We start with a nanobody set against a Roadblock/LAMTOR2 domain-containing protein from an unclassified Rhizobacter. Every structure and binding effect here is a computed prediction and may be mistaken.

The target: MKSEPVARRLNDLMDQPGITGCALVDTDTGLIWLSSGQVPDDRIWEAAVSYWRLHRRQHAEFAGLGPLGAAVMYHERGVLAVLPCCSDPDILMVSLGEHRGVDWLAWQKRVREFGRFVQLHGRS

The starting nanobody: DVQLQASGGGSVQAGGSLRLSCVASQNVDDFMSLGWYRQVPGSQRERVALIFLGLTRYAGSVEGRFTISRDNAKNSIYLQMNNLKPEDSAVYYCRAVSRGSYWGQGTQVTVSS

The two are predicted to dock like this:
């Protein structure tokens, strides 16, 4: 699969109000595959995945709630969201928003649709 | 159904090189991702190298020593392993992902000190 159509579609997601940057991050290693938008420091993407990995290590404590569907972390000057995107490889979408105007359920739906796009282009 | 056949394993002394090959039953550009994994007895299978979105990524322990590549004309992916260490001894598996996940049968690499 080539990255250019995926990168273009990732850039299109930046039309979502309130989202300033996003990255596709490898869940296992924390390394960035692709990113879009502006961020102060690329290390924010890798750091955000650490929260997701910690939750997975504690899975027995949360088993009654079912699988983690999203992690949205509100900071004083920004919101950091970690969402499942693709499996195999296991990929998270990490997103940064500058204010509280983001509809996170709508964003989660758009990320899920984006993940399906990536998988379909791997089947051509 | 997709079939993958791995080969190229063997025994070498530390500092040596090996090249693993994996032949697919279809064009390797048709897969969402292509990779090499390794496993030692009693441990979880670990990812060594991956091609995804036309980019390559490596485990930190092999960065700079291993190179994954592909050849569409031969329906093949390769793992060039240089400066091998005893810690690299494992069964190596190729993997391809599209609608499903497909694994090669494995090829043993043994590195002696």
């Amino acid at each position: 699969m080539k990255s250019e159509p995926v990168a273009r579609r990732l850039n299109d997601l930046m039309d979502q109000p309130g989202i300033t940057g996003c990255a596709l991050v490898d869940t296992d290693t924390g390394l960035i595959w692709l990113s879009s938008g502006q961020v102060p420091d690329d290390r924010i993407w890798e750091a955000a995945v650490s929260y997701w990995r910690l939750h997975r290590r504690q899975h027995a404590e949360f088993a009654g709630l079912g699988p983690l569907g999203a992690a949205v972390m509100y900071h004083e000057r920004g919101v950091l969201a970690v969402l499942p995107c693709c499996s195999d490889p296991d990929i998270l979408m990490v997103s940064l928003g500058e204010h509280r105007g983001v509809d996170w359920l709508a964003w989660q739906k758009r990320v899920r649709e984006f993940g399906r796009f990536v998988q379909l282009h791997g089947r051509s | 159904d997709v079939q993958l056949q791995a080969s190229g394993g063997g025994s070498v002394q530390a500092g040596g090189s090996l090249r693993l090959s994996c032949v697919a039953s279809q064009n390797v550009d048709d897969f969402m991702s292509l990779g090499w994994y390794r496993q030692v007895p009693g441990s979880q299978r670990e990812r060594v190298a991956l091609i995804f979105l036309g980019l390559t990524r490596y485990a930190g322990s092999v960065e700079g020593r291993f190179t994954i590549s592909r050849d569409n004309a031969k329906n093949s992916i390769y793992l060039q392993m240089n400066n091998l260490k005893p810690e690299d001894s494992a069964v190596y598996y190729c993997r391809a992902v599209s609608r499903g996940s497909y694994w090669g049968q494995g090829t043993q690499v043994t590195v002696s000190s």

Numbering is sequential along each chain, not by an antibody scheme. The nanobody's CDR2 supplies a hydrophobic face: L50, F52 and L55 gather around target W33, with F52 also reaching P89, I91 and V118, while L53 lies against target S3, V6 and L34. In CDR1, M32 rests on target V118, Q119 and G122. CDR3 runs past target D88 and R123. Two salt bridges join binder R47 to target D26 and binder R95 to target D88. Each variant is built on and compared with the template, the best design so far.

We begin with M32→F + V97→T, which is predicted to strengthen binding. In CDR1, the phenylalanine keeps target V118 and Q119 and adds M1 and C86, though the backbone hydrogen bond to G122 goes. In CDR3, threonine is shaped like valine, but its hydroxyl can bond to the backbone of target D88, and here it does. Either mutation could be responsible, and both enter the template.

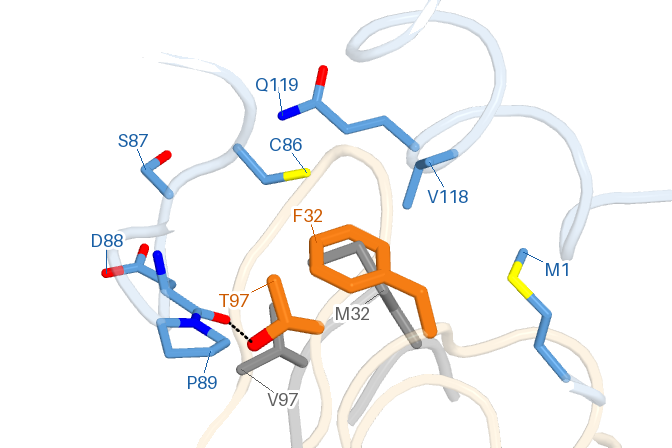
M32→F + V97→T near target M1, C86, D88, V118 and Q119, with old side chains gray, new ones orange and target residues blue. Here and below, any dashes link polar atoms that lie close in one sampled model; some don't hold up in repeat predictions, and the text doesn't count them.

With F52→G + T56→E, the predicted loss is large, and the nanobody can no longer be placed reliably. F52 covers target W33, P89 and I91, whereas T56 only grazes W33. Removing the ring is the likelier cause, although the new charge may contribute.

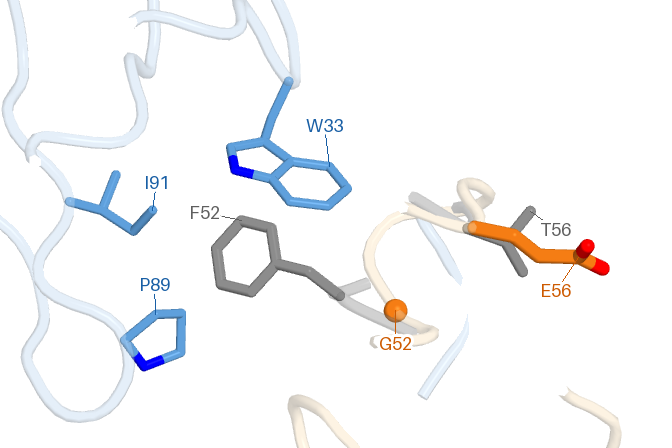
F52→G + T56→E laid onto the template's pose, beside target W33, P89 and I91.

L50→E is predicted to destabilize the complex severely, leaving no trustworthy pose. This CDR2 leucine sits against target W33 and P89. Glutamate probably fares badly because it brings a charge onto a nonpolar patch, close to the target's acidic D26.

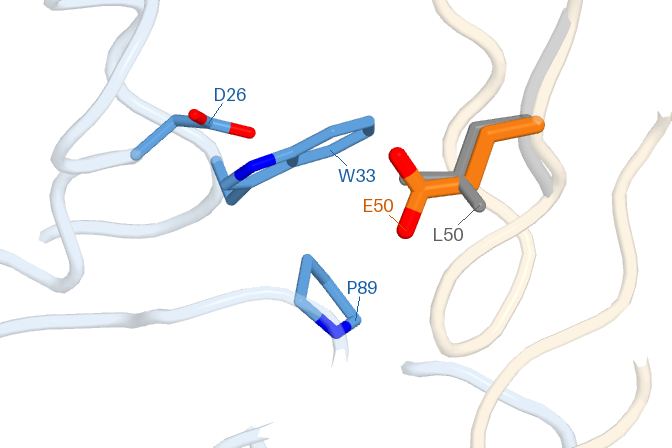
L50→E laid onto the template's pose, near target D26, W33 and P89.

L50→Y + S98→G also brings a large predicted loss and an uncertain placement. Tyrosine may be too bulky for the space leucine fills by target W33 and P89, suggesting that size matters there as well as polarity. But glycine also removes the CDR3 side chain touching target R123, so the blame cannot be assigned.

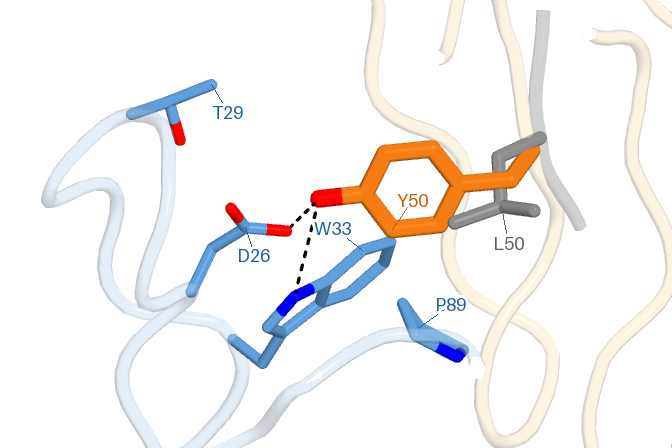
The L50→Y mutation near target D26, T29, W33 and P89.

S98→L, on its own, is predicted to boost binding. Like serine, leucine contacts target R123, but it adds a hydrogen bond involving the backbone, and it plausibly suits the nonpolar stem of the arginine. Binder R99 leaves that like-charged residue, while binder F32 picks up target D88, P89 and G122. L98 joins the template.

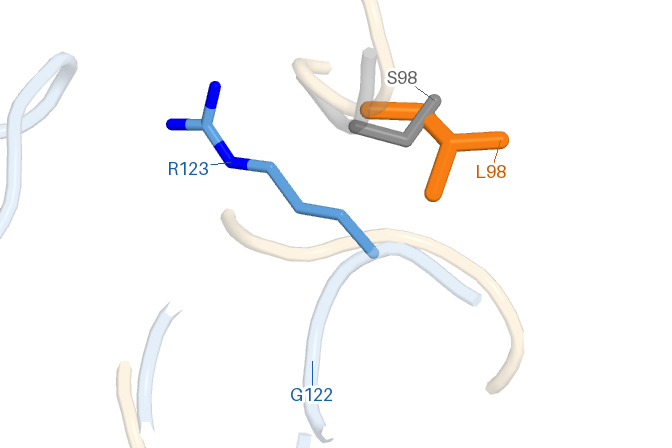
S98→L by target G122 and R123, with the earlier binder laid onto the new pose.

F32→Y leaves predicted binding essentially unchanged. The ring keeps target M1, D88, V118, G122 and R123, giving up C86 and P89 and touching Q119. Binder T97 loses its hydrogen bond to target D88. The site seems to tolerate a hydroxyl without rewarding it, and the template keeps phenylalanine.

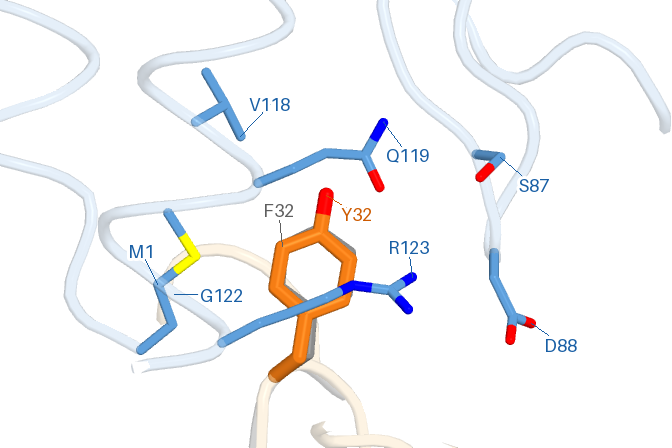
F32→Y among target M1, D88, V118, Q119, G122 and R123.

D30→H + L53→M + L98→W is predicted to weaken binding. Position 30 goes from a glancing contact with target G122 to nothing lasting. Methionine retains target S3, V6 and L34 and reaches W33, but loses leucine's contact and backbone bond with M1. Tryptophan touches target R123 without the hydrogen bond. Those lost bonds may account for the decline.

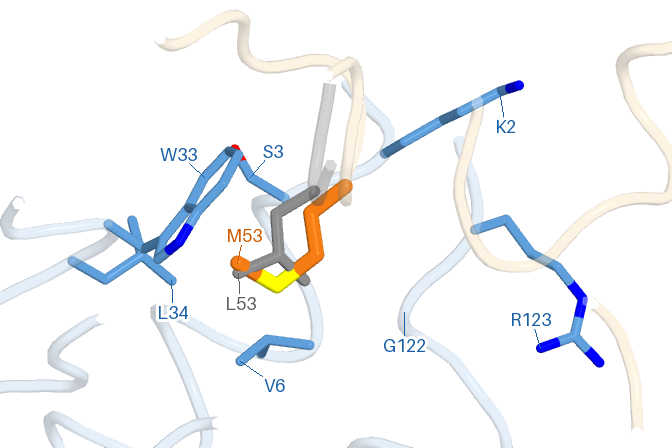
The L53→M mutation near target S3, V6, W33 and L34.

F32→Y + G54→N + R57→Y is predicted to diminish binding sharply. Y32 now bonds to the backbone of target S87, and N54 preserves glycine's backbone bond to target M1. Y57 still lies against target L31 and W33 but lacks arginine's bond to the I32 backbone. Binder T97 and L98 lose their hydrogen bonds too. Since tyrosine at 32 was neutral alone, suspicion falls on the CDR2 mutations or the combination.

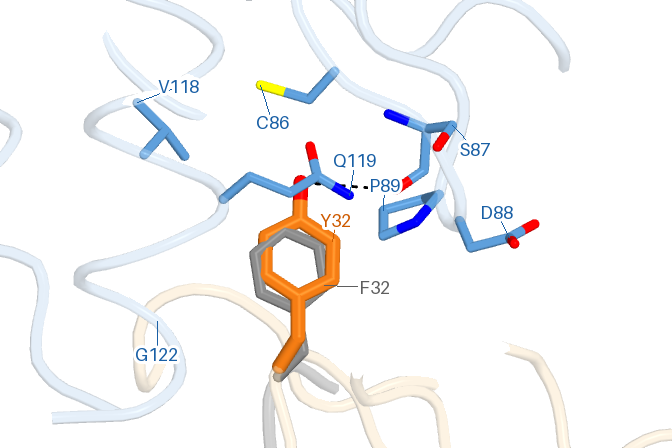
The F32→Y mutation near target S87, D88, P89, V118 and Q119.

For F32→R + S33→R + L98→E, the result is a predicted loss. The pose shifts and new salt bridges form, from binder R33 to target D26 and D28 and from binder E98 to target R123. However, R32 gives up the ring's contacts with target C86, P89 and V118 and sits near the positive R123, while binder R47 loses its bridge to D26. The new charge pairs apparently do not repay what they displace.

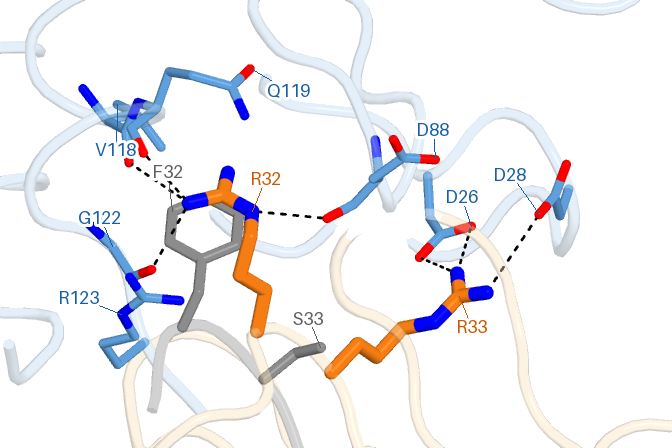
F32→R + S33→R near target D26, D28, D88, Q119 and R123.

G54→A + S101→Y is predicted to destabilize the complex greatly, and no dependable pose emerges. In the template, G54 makes a backbone bond with target M1, and S101 just brushes target D88. The CDR2 turn may need glycine's flexibility, or tyrosine may crowd the edge of the interface.

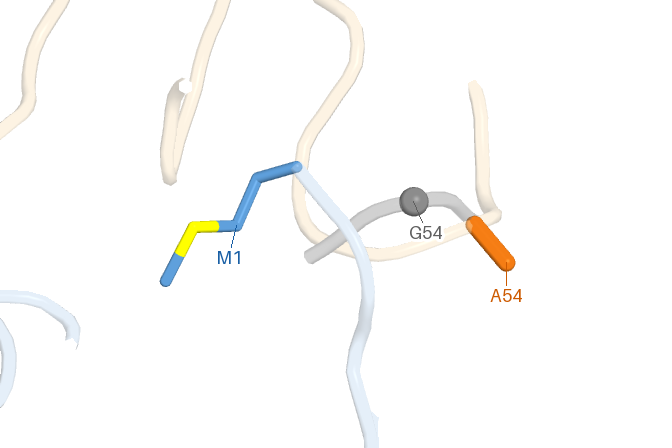
The G54→A mutation beside target M1.

T56→S + T97→V + L98→R is predicted to weaken binding. Serine loses a faint contact with target W33. Valine still touches target D88 but cannot hydrogen-bond through its side chain. Arginine keeps the bond to target R123, yet loses leucine's close packing and brings a like charge. The two CDR3 mutations are the more plausible causes.

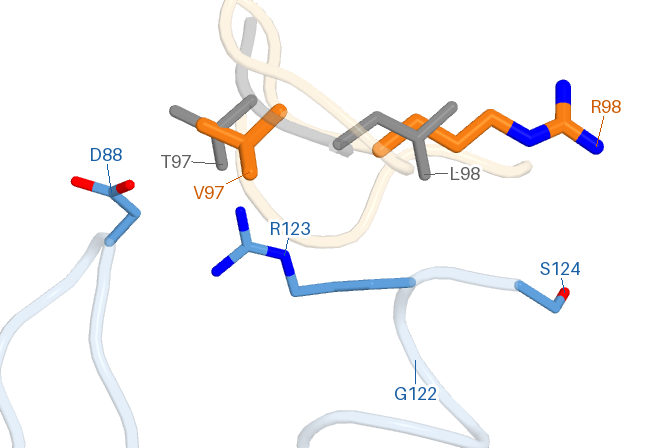
T97→V + L98→R near target D88, G122, R123 and S124.

D30→F + F32→H gives a steep predicted loss. Position 30 remains marginal, now skimming target R123. Histidine holds target V118 and G122 but loses M1, C86, D88, P89 and R123, and binder L98 loses its hydrogen bond. A smaller, more polar ring probably covers this surface less well.

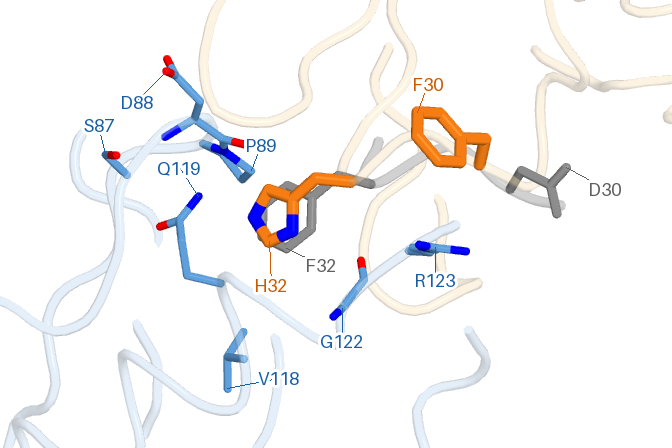
D30→F + F32→H near target D88, P89, V118, G122 and R123.

F32→L + L98→F is predicted to diminish binding. Leucine at 32 keeps target M1, P89 and V118 but not C86, D88, G122 or R123. Phenylalanine at 98, like tryptophan before it, touches target R123 without the hydrogen bond. Both positions stay hydrophobic, so shape seems to matter.

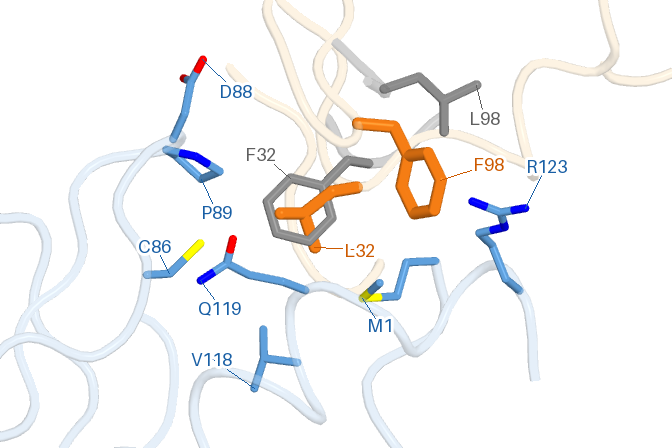
F32→L + L98→F near target M1, C86, P89, V118 and R123.

F32→I + F52→H + R99→F produces a large predicted loss, with no reliable placement. R99 has only a slight contact with target R123, but the two phenylalanines span much of the nonpolar surface from target W33 to V118. Replacing both likely removes too much of the core.

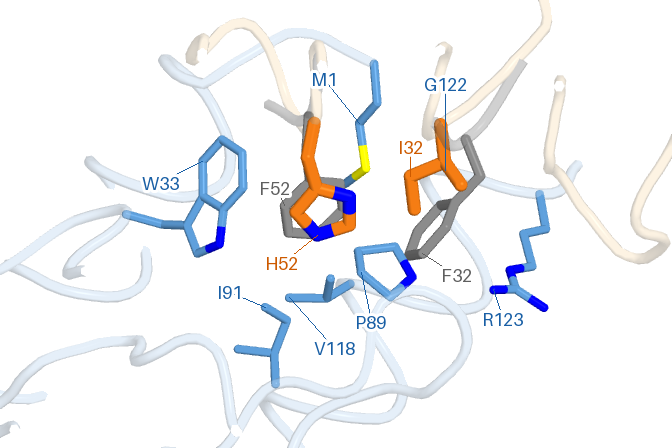
F32→I + F52→H laid onto the template's pose, near target W33, P89, I91 and V118.

F52→V alone is predicted to weaken binding drastically, again without a credible pose. This isolates position 52. Valine is hydrophobic, but presumably too short to bridge target W33, P89 and I91 as the ring does, which fits the variants carrying glycine and histidine here.

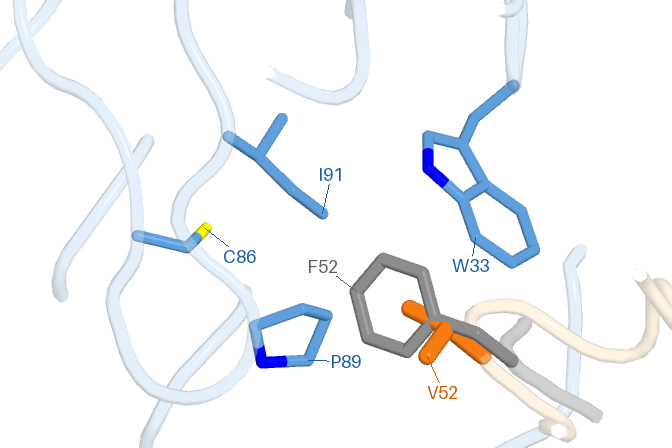
F52→V beside target W33, C86, P89 and I91.

T56→V + R57→A + S101→V is predicted to stabilize the complex. V56 still only grazes target W33. A57 keeps W33 but surrenders arginine's contact with target L31 and its bond to I32, while V101 sits more firmly against target D88. The pose shifts: binder F32 and L53 leave target M1, binder V28 and F31 hydrogen-bond to target S124, and binder D29 forms a salt bridge with target K2. The gain may come from this reseating, which no single mutation can claim. All three are carried forward.

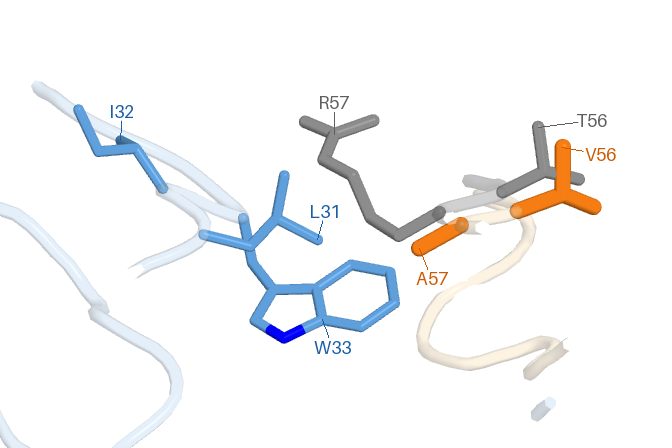
T56→V + R57→A near target L31, I32 and W33.

The binder's L34→R, in CDR1, brings a predicted loss. Leucine rests against target S124, and arginine hydrogen-bonds to it instead. Binder D30 gains a salt bridge to target R123, but binder V28 and R70 each lose a bond to S124, and the D29 bridge to target K2 breaks. The long, charged side chain appears to disturb the surrounding network.

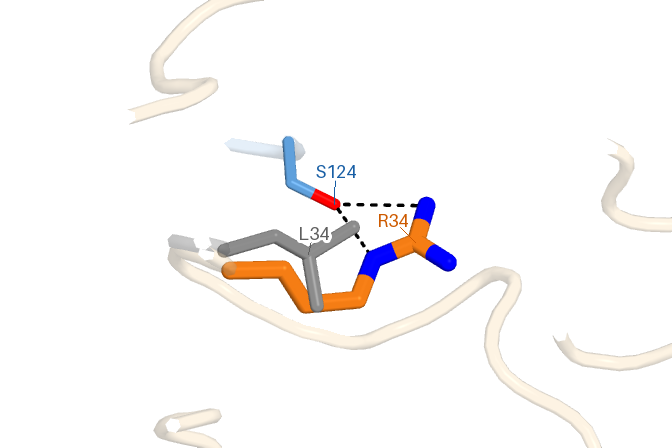
The binder's L34→R mutation beside target S124.

The best design overall therefore carries M32→F + T56→V + R57→A + V97→T + S98→L + S101→V. It is predicted to bind far more strongly than the start, and its interface is modelled with confidence.

Its sequence: DVQLQASGGGSVQAGGSLRLSCVASQNVDDFFSLGWYRQVPGSQRERVALIFLGLVAYAGSVEGRFTISRDNAKNSIYLQMNNLKPEDSAVYYCRATLRGVYWGQGTQVTVSS

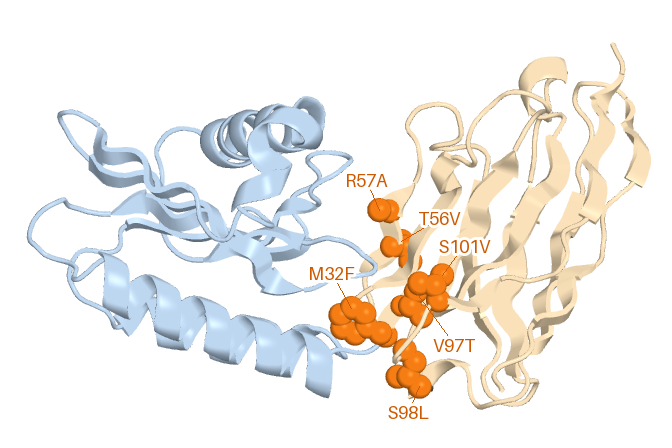
The final complex, with the target pale blue, the binder pale orange and side chains that differ from the start as orange spheres.

So what does this target want? The predictions favor a hydrophobic core, with binder F52 across target W33, P89 and I91, L50 beside it, and phenylalanine or tyrosine at 32 over target V118 and G122. At target D88, they favor the binder's R95 salt bridge flanked by small branched residues, T97 and V101, while binder R47 pairs with target D26. Leucine is the preferred residue at 98, though its contact with target R123 does not persist in the final pose, and arginine at 57 is dispensable. Binder L34 and G54 are best kept around target S124, which ends the modelled chain and might sit differently in a longer protein.

The predictions argue against shrinking the ring at 52, placing a charge at binder 50 or 34, and trading nonpolar coverage for extra salt bridges. Variants with bulky rings at 50, 57, 98 or 101 also fare poorly, though always alongside other mutations.